Q: What surface of the target does the binder cover?

A: It covers a largely helical face, and an adjoining loop, of a DUF6894 domain-containing protein from Rhizobium sp. NFR07. All structures and binding effects here are predictions and may be mistaken.

Q: The target sequence is: MQIFHFNVIYPNKIIPDLEGSAFSDHADAQREAFRSLCSIVANDVEKGRRIEVRQIDVLAPDGSKLHSVTLAELITAVVPFDDDLFFSEVAEQLTRTGELDA

The starting antibody Fv, numbered sequentially along each chain, is: VH: QVQLVQSGAEVKKPGSSVKVSCKASGGILIPHHISWVRQAPGQGLEWMGWINTFNGKTNYAQKFQGRVIITADESSNTAYMELNSLKSEDTAVYYCAKIYIEITFRRGYYYTSNLDIWGQGTMVTVSS VL: DIVLTQTPLSLPVSLGDQASISCRSSQSVSSPRVKNALHWYLQKPGQSPKLLIYKVSNRASGVPDRFSGSGSGTDFTLKISRVEAEDLGVYFCSQAGPGLRTTFGAGTKLELK

Here is the predicted structure of the unmutated complex.
Amino acid sequence: MQIFHFNVIYPNKIIPDLEGSAFSDHADAQREAFRSLCSIVANDVEKGRRIEVRQIDVLAPDGSKLHSVTLAELITAVVPFDDDLFFSEVAEQLTRTGELDA
Amino acid sequence: QVQLVQSGAEVKKPGSSVKVSCKASGGILIPHHISWVRQAPGQGLEWMGWINTFNGKTNYAQKFQGRVIITADESSNTAYMELNSLKSEDTAVYYCAKIYIEITFRRGYYYTSNLDIWGQGTMVTVSS
Amino acid sequence: DIVLTQTPLSLPVSLGDQASISCRSSQSVSSPRVKNALHWYLQKPGQSPKLLIYKVSNRASGVPDRFSGSGSGTDFTLKISRVEAEDLGVYFCSQAGPGLRTTFGAGTKLELK
Repeated sequence: MQIFHFNVIYPNKIIPDLEGSAFSDHADAQREAFRSLCSIVANDVEKGRRIEVRQIDVLAPDGSKLHSVTLAELITAVVPFDDDLFFSEVAEQLTRTGELDA
Repeated sequence: QVQLVQSGAEVKKPGSSVKVSCKASGGILIPHHISWVRQAPGQGLEWMGWINTFNGKTNYAQKFQGRVIITADESSNTAYMELNSLKSEDTAVYYCAKIYIEITFRRGYYYTSNLDIWGQGTMVTVSS
Repeated sequence: DIVLTQTPLSLPVSLGDQASISCRSSQSVSSPRVKNALHWYLQKPGQSPKLLIYKVSNRASGVPDRFSGSGSGTDFTLKISRVEAEDLGVYFCSQAGPGLRTTFGAGTKLELK
């Protein structure tokens, strides 16, 4: 068992994990970091909050960064790239809000 | 940096099946999309399909629809490609590769993708 | 699916030469949902392919600046300003379209005269 720390990164702040958690290896810690990111985003969506989290950094006890799991990775995992209807609906919604200018 | 390590070479008889593994090391497989590409001796690259390792959804090239099954196993950190009803023309090196995706939410919803990390390849020989 | 036609299929060179490889697509590589997704891969002898150029003109990490990509619409070009021995191999253009569906050109073998 080895201790890992999970710092949650926002645009303007970092929420440090001072206690850390024990995992059998680096891969298990990385999987938990991804699950934690999913939970943060799911909670924000449930409560109607803006999704502002950017990533969770997985750190060794000496503070060195071992890995990051990112919001971009989560989003690309859940977007249905082979569903043309989904893309059409999203584009219509964004056009109505006036947020679709390049 | 994640690396993709594939299973060893295989020799198969026509009509049988092969299952090639692709293990992520130095990182985790989830939530990446993993693509499978093959290359017959002296020939070019041929895309076979991909899997979304987060939800298990697959997309297959028409040529392989009905013969290929792509899967992923989170606990072993491994993706698999199974090709059934093998023929001599299926003799090839089979690669797995990670799909890198950039997505933009500007004036519509659009993206681009490429294959940024490749496994070392697995030779599959189909002979009588 | 989009068909990519590479020319030439074989390109004999001397070291220090400039090399130019063409890739033509059967239709535009841009669509309402997919942005100019034309890429180049290099497969050196005995190795797996590696990403060389992405999104027409962007060099992948570690790729020397003697490599450049250009083009738009259906016509794309890869240039090597000064061929070195490590550049020998097969170059593939590739496109990833809607649904992350990928096609490849037939490849161009860059080899010594």

What does light S31T do?

A: Light S31, in CDR-L1, makes no steady target contact. Predicted affinity is essentially unchanged. Threonine makes none either, so its extra methyl probably has nothing to meet.

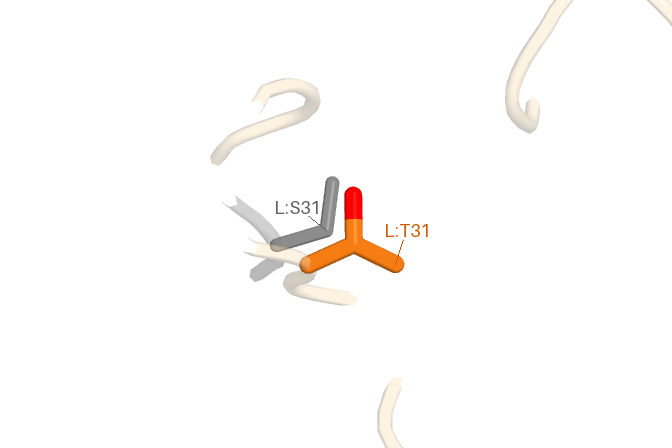
Light S31T has no target residue near enough to draw; close-ups show old side chains gray, new ones orange and target residues blue. The close-ups each come from a single predicted structure, whose polar contacts are dashed; the description keeps to bonds found in a majority of the models.

Q: And heavy H32Y?

A: Heavy H32, in CDR-H1, only grazes target E73. The mutant is expected to bind about as well as the starting design. Tyrosine packs against E73 and hydrogen-bonds to it, but that may merely replace a bond to water.

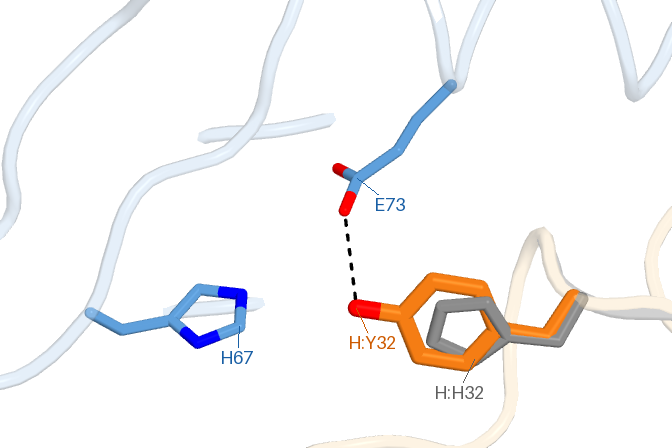
Heavy H32Y is shown with target H67 and E73.

Q: What about heavy P31F, next door?

A: The proline rests against target F34, E73 and A77. Predicted affinity falls. No reliable pose emerges for phenylalanine, so it is only a guess that this spot needs a compact, rigid residue.

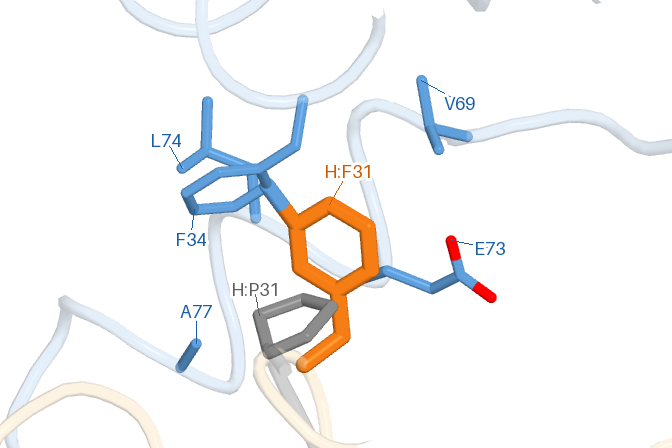
Heavy P31F is shown with target F34, E73 and A77.

Q: How does heavy I30L with light R33Y fare?

A: Heavy I30 touches target F34, and light R33, in CDR-L1, touches target F87. This mutant is expected to be a stronger binder and becomes the running best. Leucine keeps F34, while tyrosine spreads over F87, S88 and A91, though heavy I28 loses its backbone hydrogen bond to target Q30. An uncharged side chain may suit the F87 patch, but neither edit can be credited alone.

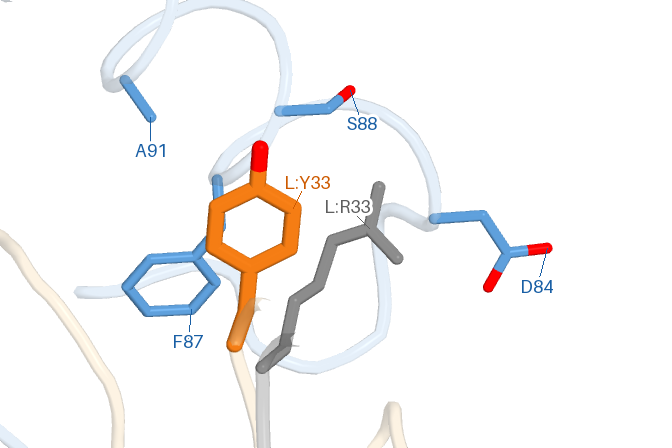
Light R33Y is shown with target F87, S88 and A91.

Q: What happens with heavy K57H?

A: Heavy K57, in CDR-H2, forms a salt bridge with target D82. Predicted affinity rises, making this the running best. Histidine hydrogen-bonds to D82, and heavy N59 now does too. Two short polar side chains may hold the carboxylate better than one flexible lysine.

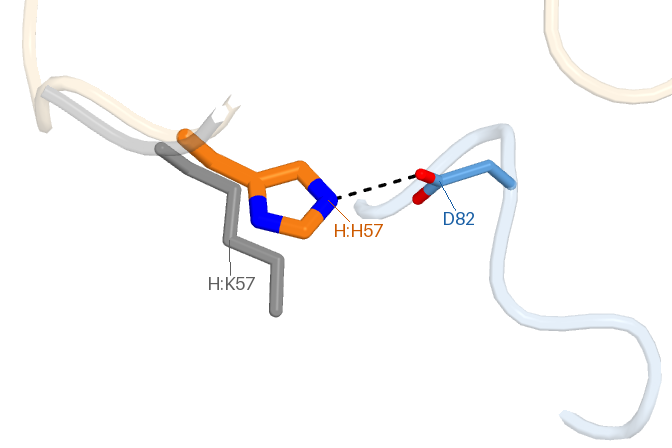
Heavy K57H is shown with target D82.

Q: And heavy Y109D with light Y33M?

A: In the running best, heavy Y109, in CDR-H3, lies against target L94 and L100. Light Y33 packs on target F87 and S88 and hydrogen-bonds to the F87 backbone. Predicted affinity holds level, and neither edit is kept. Aspartate finds no steady contact, methionine retains F87, and heavy Y110 takes up L94, perhaps offsetting the loss.

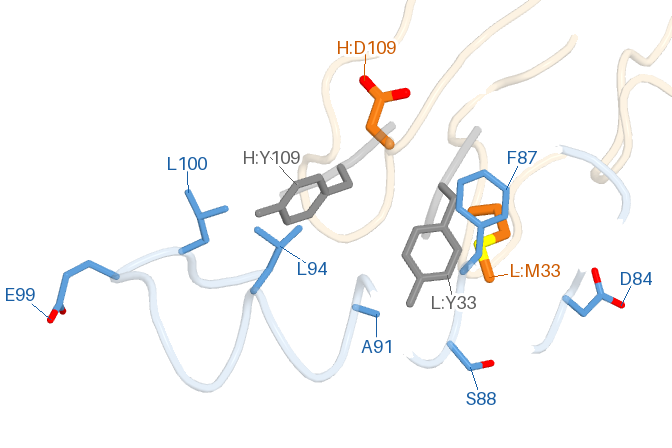
Heavy Y109D and light Y33M are shown with target F87, S88, L94 and L100.

Q: What does light L100Q do?

A: This CDR-L3 leucine packs against target F81. The mutant is expected to be a much weaker binder. Glutamine hardly reaches F81, and heavy N59 loses its bond to target D82, although heavy Y111 gains one to the F81 backbone. A polar amide is probably a poor partner for that ring.

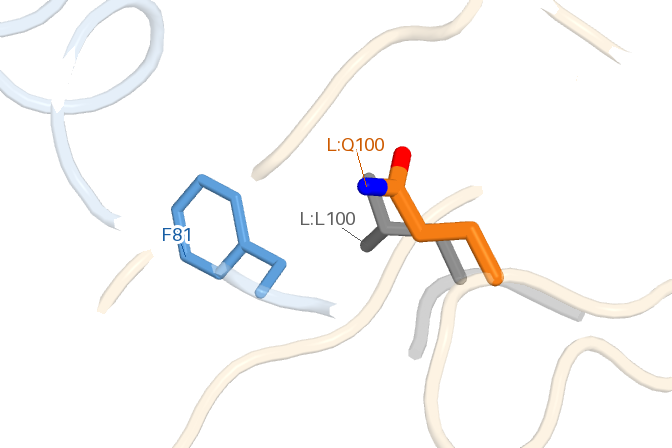
Light L100Q is shown with target F81.

Q: What about light Y33L?

A: The tyrosine contacts target F87 and S88, with a hydrogen bond to the F87 backbone. Predicted affinity hardly moves, so tyrosine stays. Leucine keeps only the F87 packing. As with methionine, this suggests that nonpolar contact is enough here.

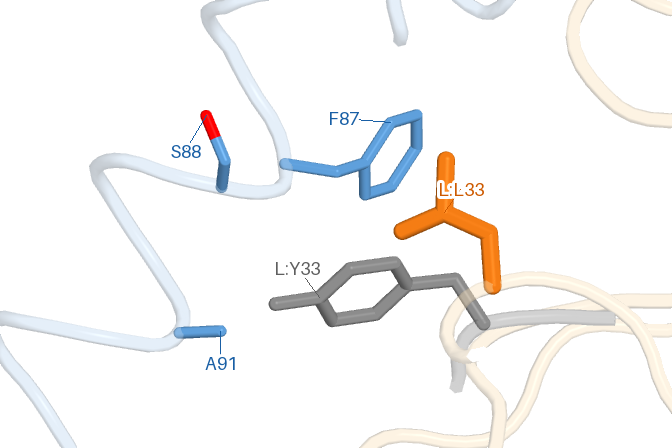
Light Y33L is shown with target F87, S88 and A91.

Q: How does heavy I101V/Y109G fare?

A: In CDR-H3, I101 touches target T76 and F81, while Y109 touches target L94 and L100. Predicted affinity falls. Valine keeps both contacts and the glycine backbone bonds to target S88, but the pose shifts, and heavy W50 and N59 both lose target D82. A smaller side chain or a floppier loop could be responsible; the pair does not show which.

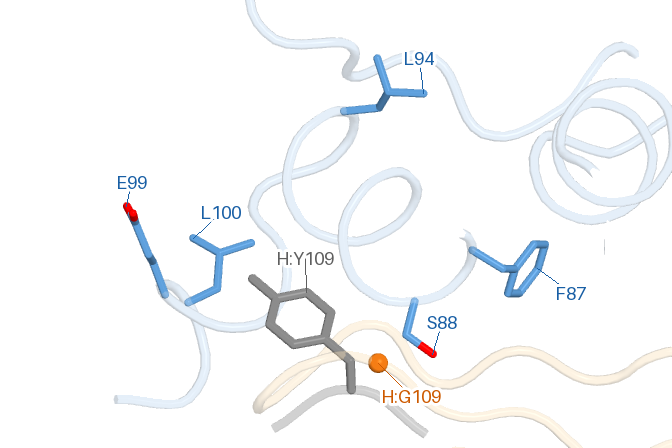
Heavy Y109G is shown with target F87, S88, L94 and L100.

Q: And heavy Y100H?

A: Although in CDR-H3, heavy Y100 has no lasting contact with the target. The mutant is expected to match the running best, which stands. Histidine also stays clear of the target, which likely explains the indifference.

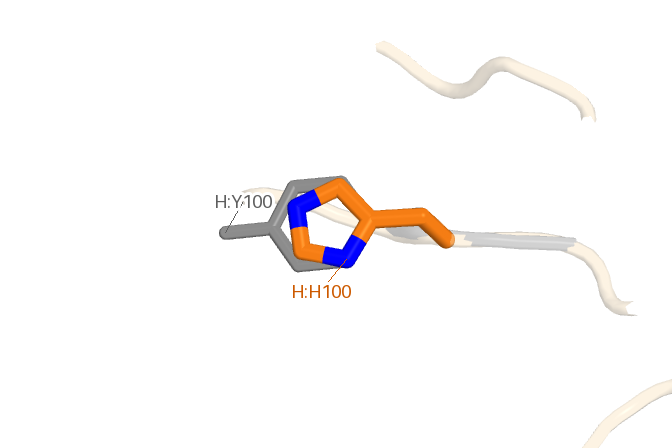
Heavy Y100H is shown, with no target residue within drawing range.

Q: What comes of heavy Y111N with light L100V?

A: Heavy Y111, in CDR-H3, packs on target F81 and F87, and light L100 on F81. Predicted affinity falls sharply. Asparagine only brushes the two rings, valine still touches F81, and the bond from heavy N59 to target D82 disappears. Shrinking both side chains probably leaves F81 poorly enclosed, though their shares of the loss are unknown.

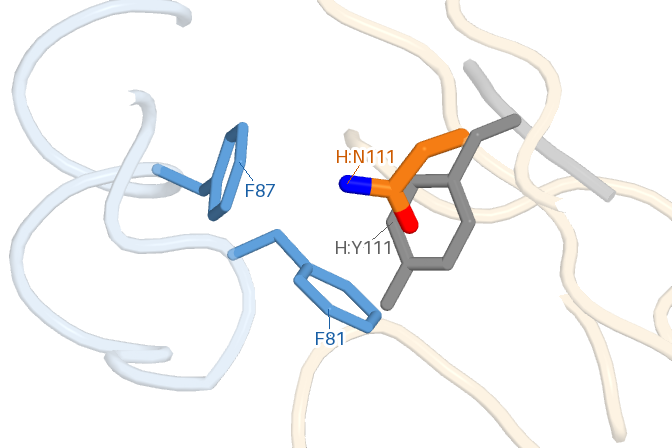
Heavy Y111N is shown with target F81 and F87.

Q: And heavy L30K/N59L?

A: Heavy L30 sits against target F34, and N59, in CDR-H2, hydrogen-bonds to target D82. This is expected to be a weaker binder. Lysine makes no steady contact, and leucine touches D82 but cannot bond to it. Heavy F54 also loses target C38, and framework heavy E74 loses its salt bridge to target R35. Either mismatch could matter: a charge beside a ring, or a hydrocarbon beside a carboxylate.

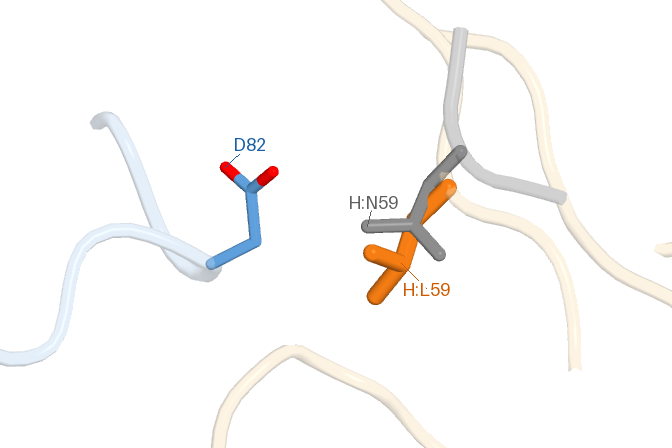
Heavy N59L is shown with target D82.

Q: What does heavy F54W do?

A: This CDR-H2 phenylalanine nestles among target F34, C38, A77 and V78. Predicted affinity falls. Tryptophan keeps the others but loses V78, suggesting that the larger ring cannot seat as well.

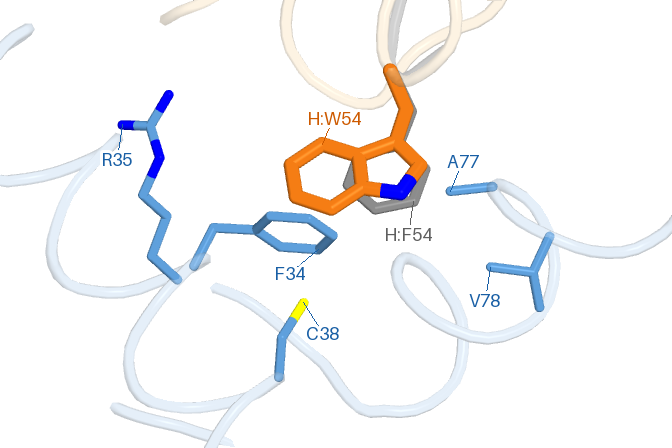
Heavy F54W is shown with target F34, C38, A77 and V78.

Q: What about heavy Y109F?

A: The tyrosine lies against target L94 and L100. The mutant is expected to be a stronger binder and takes over as the running best. Phenylalanine packs instead on target V79, F87 and A91, and its backbone bonds to target T95, while light Y33 gives up target S88. Without a hydroxyl, the ring probably settles more easily on this nonpolar patch. Tyrosine may have added little, given that the aspartate mutant held level.

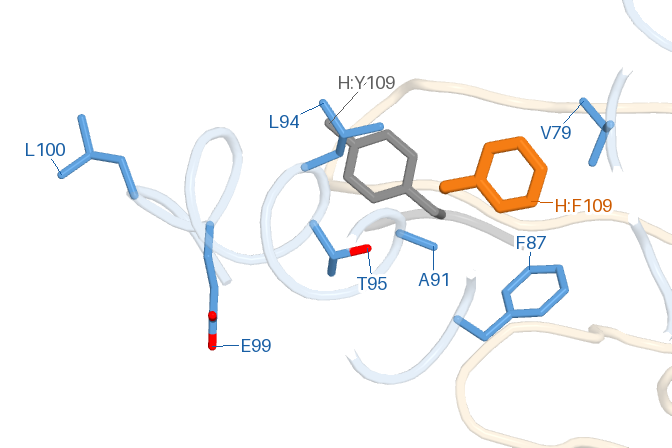
Heavy Y109F is shown with target V79, F87, A91 and T95.

Q: And light L100Y?

A: The leucine contacts target F81. Predicted affinity falls steeply. Tyrosine still touches F81, and heavy F109 and Y111 gain contacts there, but heavy H33 and I101 lose theirs, and heavy N59 releases target D82. The bulkier ring seems to disrupt the packing, so both size and polarity appear to matter here.

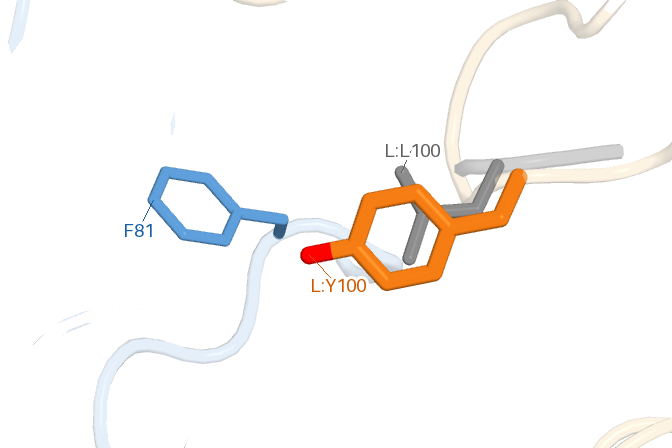
Light L100Y is shown with target F81.

Q: How does heavy I28N with light G99F fare?

A: Heavy I28, in CDR-H1, packs on target A27, Q30 and R31. Light G99, in CDR-L3, bonds backbone to backbone with target F81. A far weaker binder is expected. Asparagine hydrogen-bonds to all of isoleucine's partners, while phenylalanine meets target D82 and D84 and loses the F81 bond. Heavy P31 also loses target A77. Glycine may be what lets the backbones approach, but either edit could be responsible.

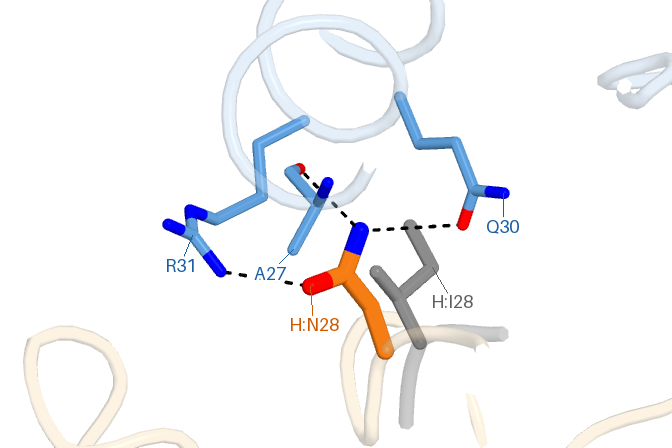
Heavy I28N is shown with target A27, Q30 and R31.

Q: What does heavy Y111K do?

A: The tyrosine spans target F81 and F87. Predicted affinity falls a long way. Lysine touches F81, bonds to its backbone and forms a salt bridge with target D84, but abandons F87. Heavy H33 loses F81, and heavy H57 and N59 both lose target D82. As the asparagine mutant also hints, polar groups seem a poor substitute for a ring here.

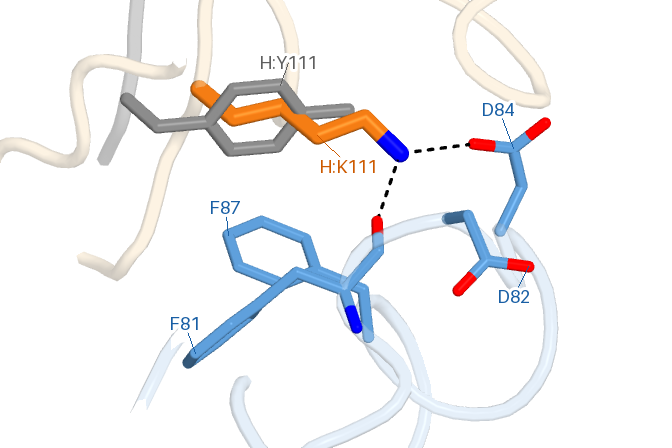
Heavy Y111K is shown with target F81, D82, D84 and F87.

Q: Which design is best overall?

A: It carries heavy I30L/K57H/Y109F and light R33Y. It is expected to be a much stronger binder than the start, and its interface is modelled with confidence.

Its sequence is: VH: QVQLVQSGAEVKKPGSSVKVSCKASGGILLPHHISWVRQAPGQGLEWMGWINTFNGHTNYAQKFQGRVIITADESSNTAYMELNSLKSEDTAVYYCAKIYIEITFRRGFYYTSNLDIWGQGTMVTVSS VL: DIVLTQTPLSLPVSLGDQASISCRSSQSVSSPYVKNALHWYLQKPGQSPKLLIYKVSNRASGVPDRFSGSGSGTDFTLKISRVEAEDLGVYFCSQAGPGLRTTFGAGTKLELK

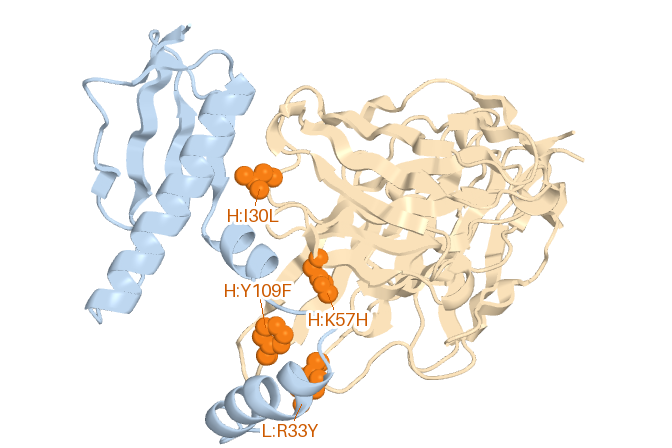
The final complex shows the target pale blue, the binder pale orange and side chains changed from the start as orange spheres.

Q: What does this target want from a binder?

A: The predictions favor a snug, largely nonpolar enclosure for target F81, built from heavy H33, I101, I103 and Y111 and light L100, with light G99 bonding to its backbone. Around target F87, they favor phenylalanine at heavy 109 and an aromatic or aliphatic side chain at light 33. Target F34 is best served by heavy L30, a compact P31 and phenylalanine at 54, while target D82 suits the hydrogen-bond donors heavy H57 and N59.

They disfavor larger side chains at heavy 31 and 54, polar or bulky replacements for light L100, and loss of the ring at heavy 111. New polar contacts do not appear to repay disturbed packing around F81, and the edits away from the interface leave predicted affinity unchanged.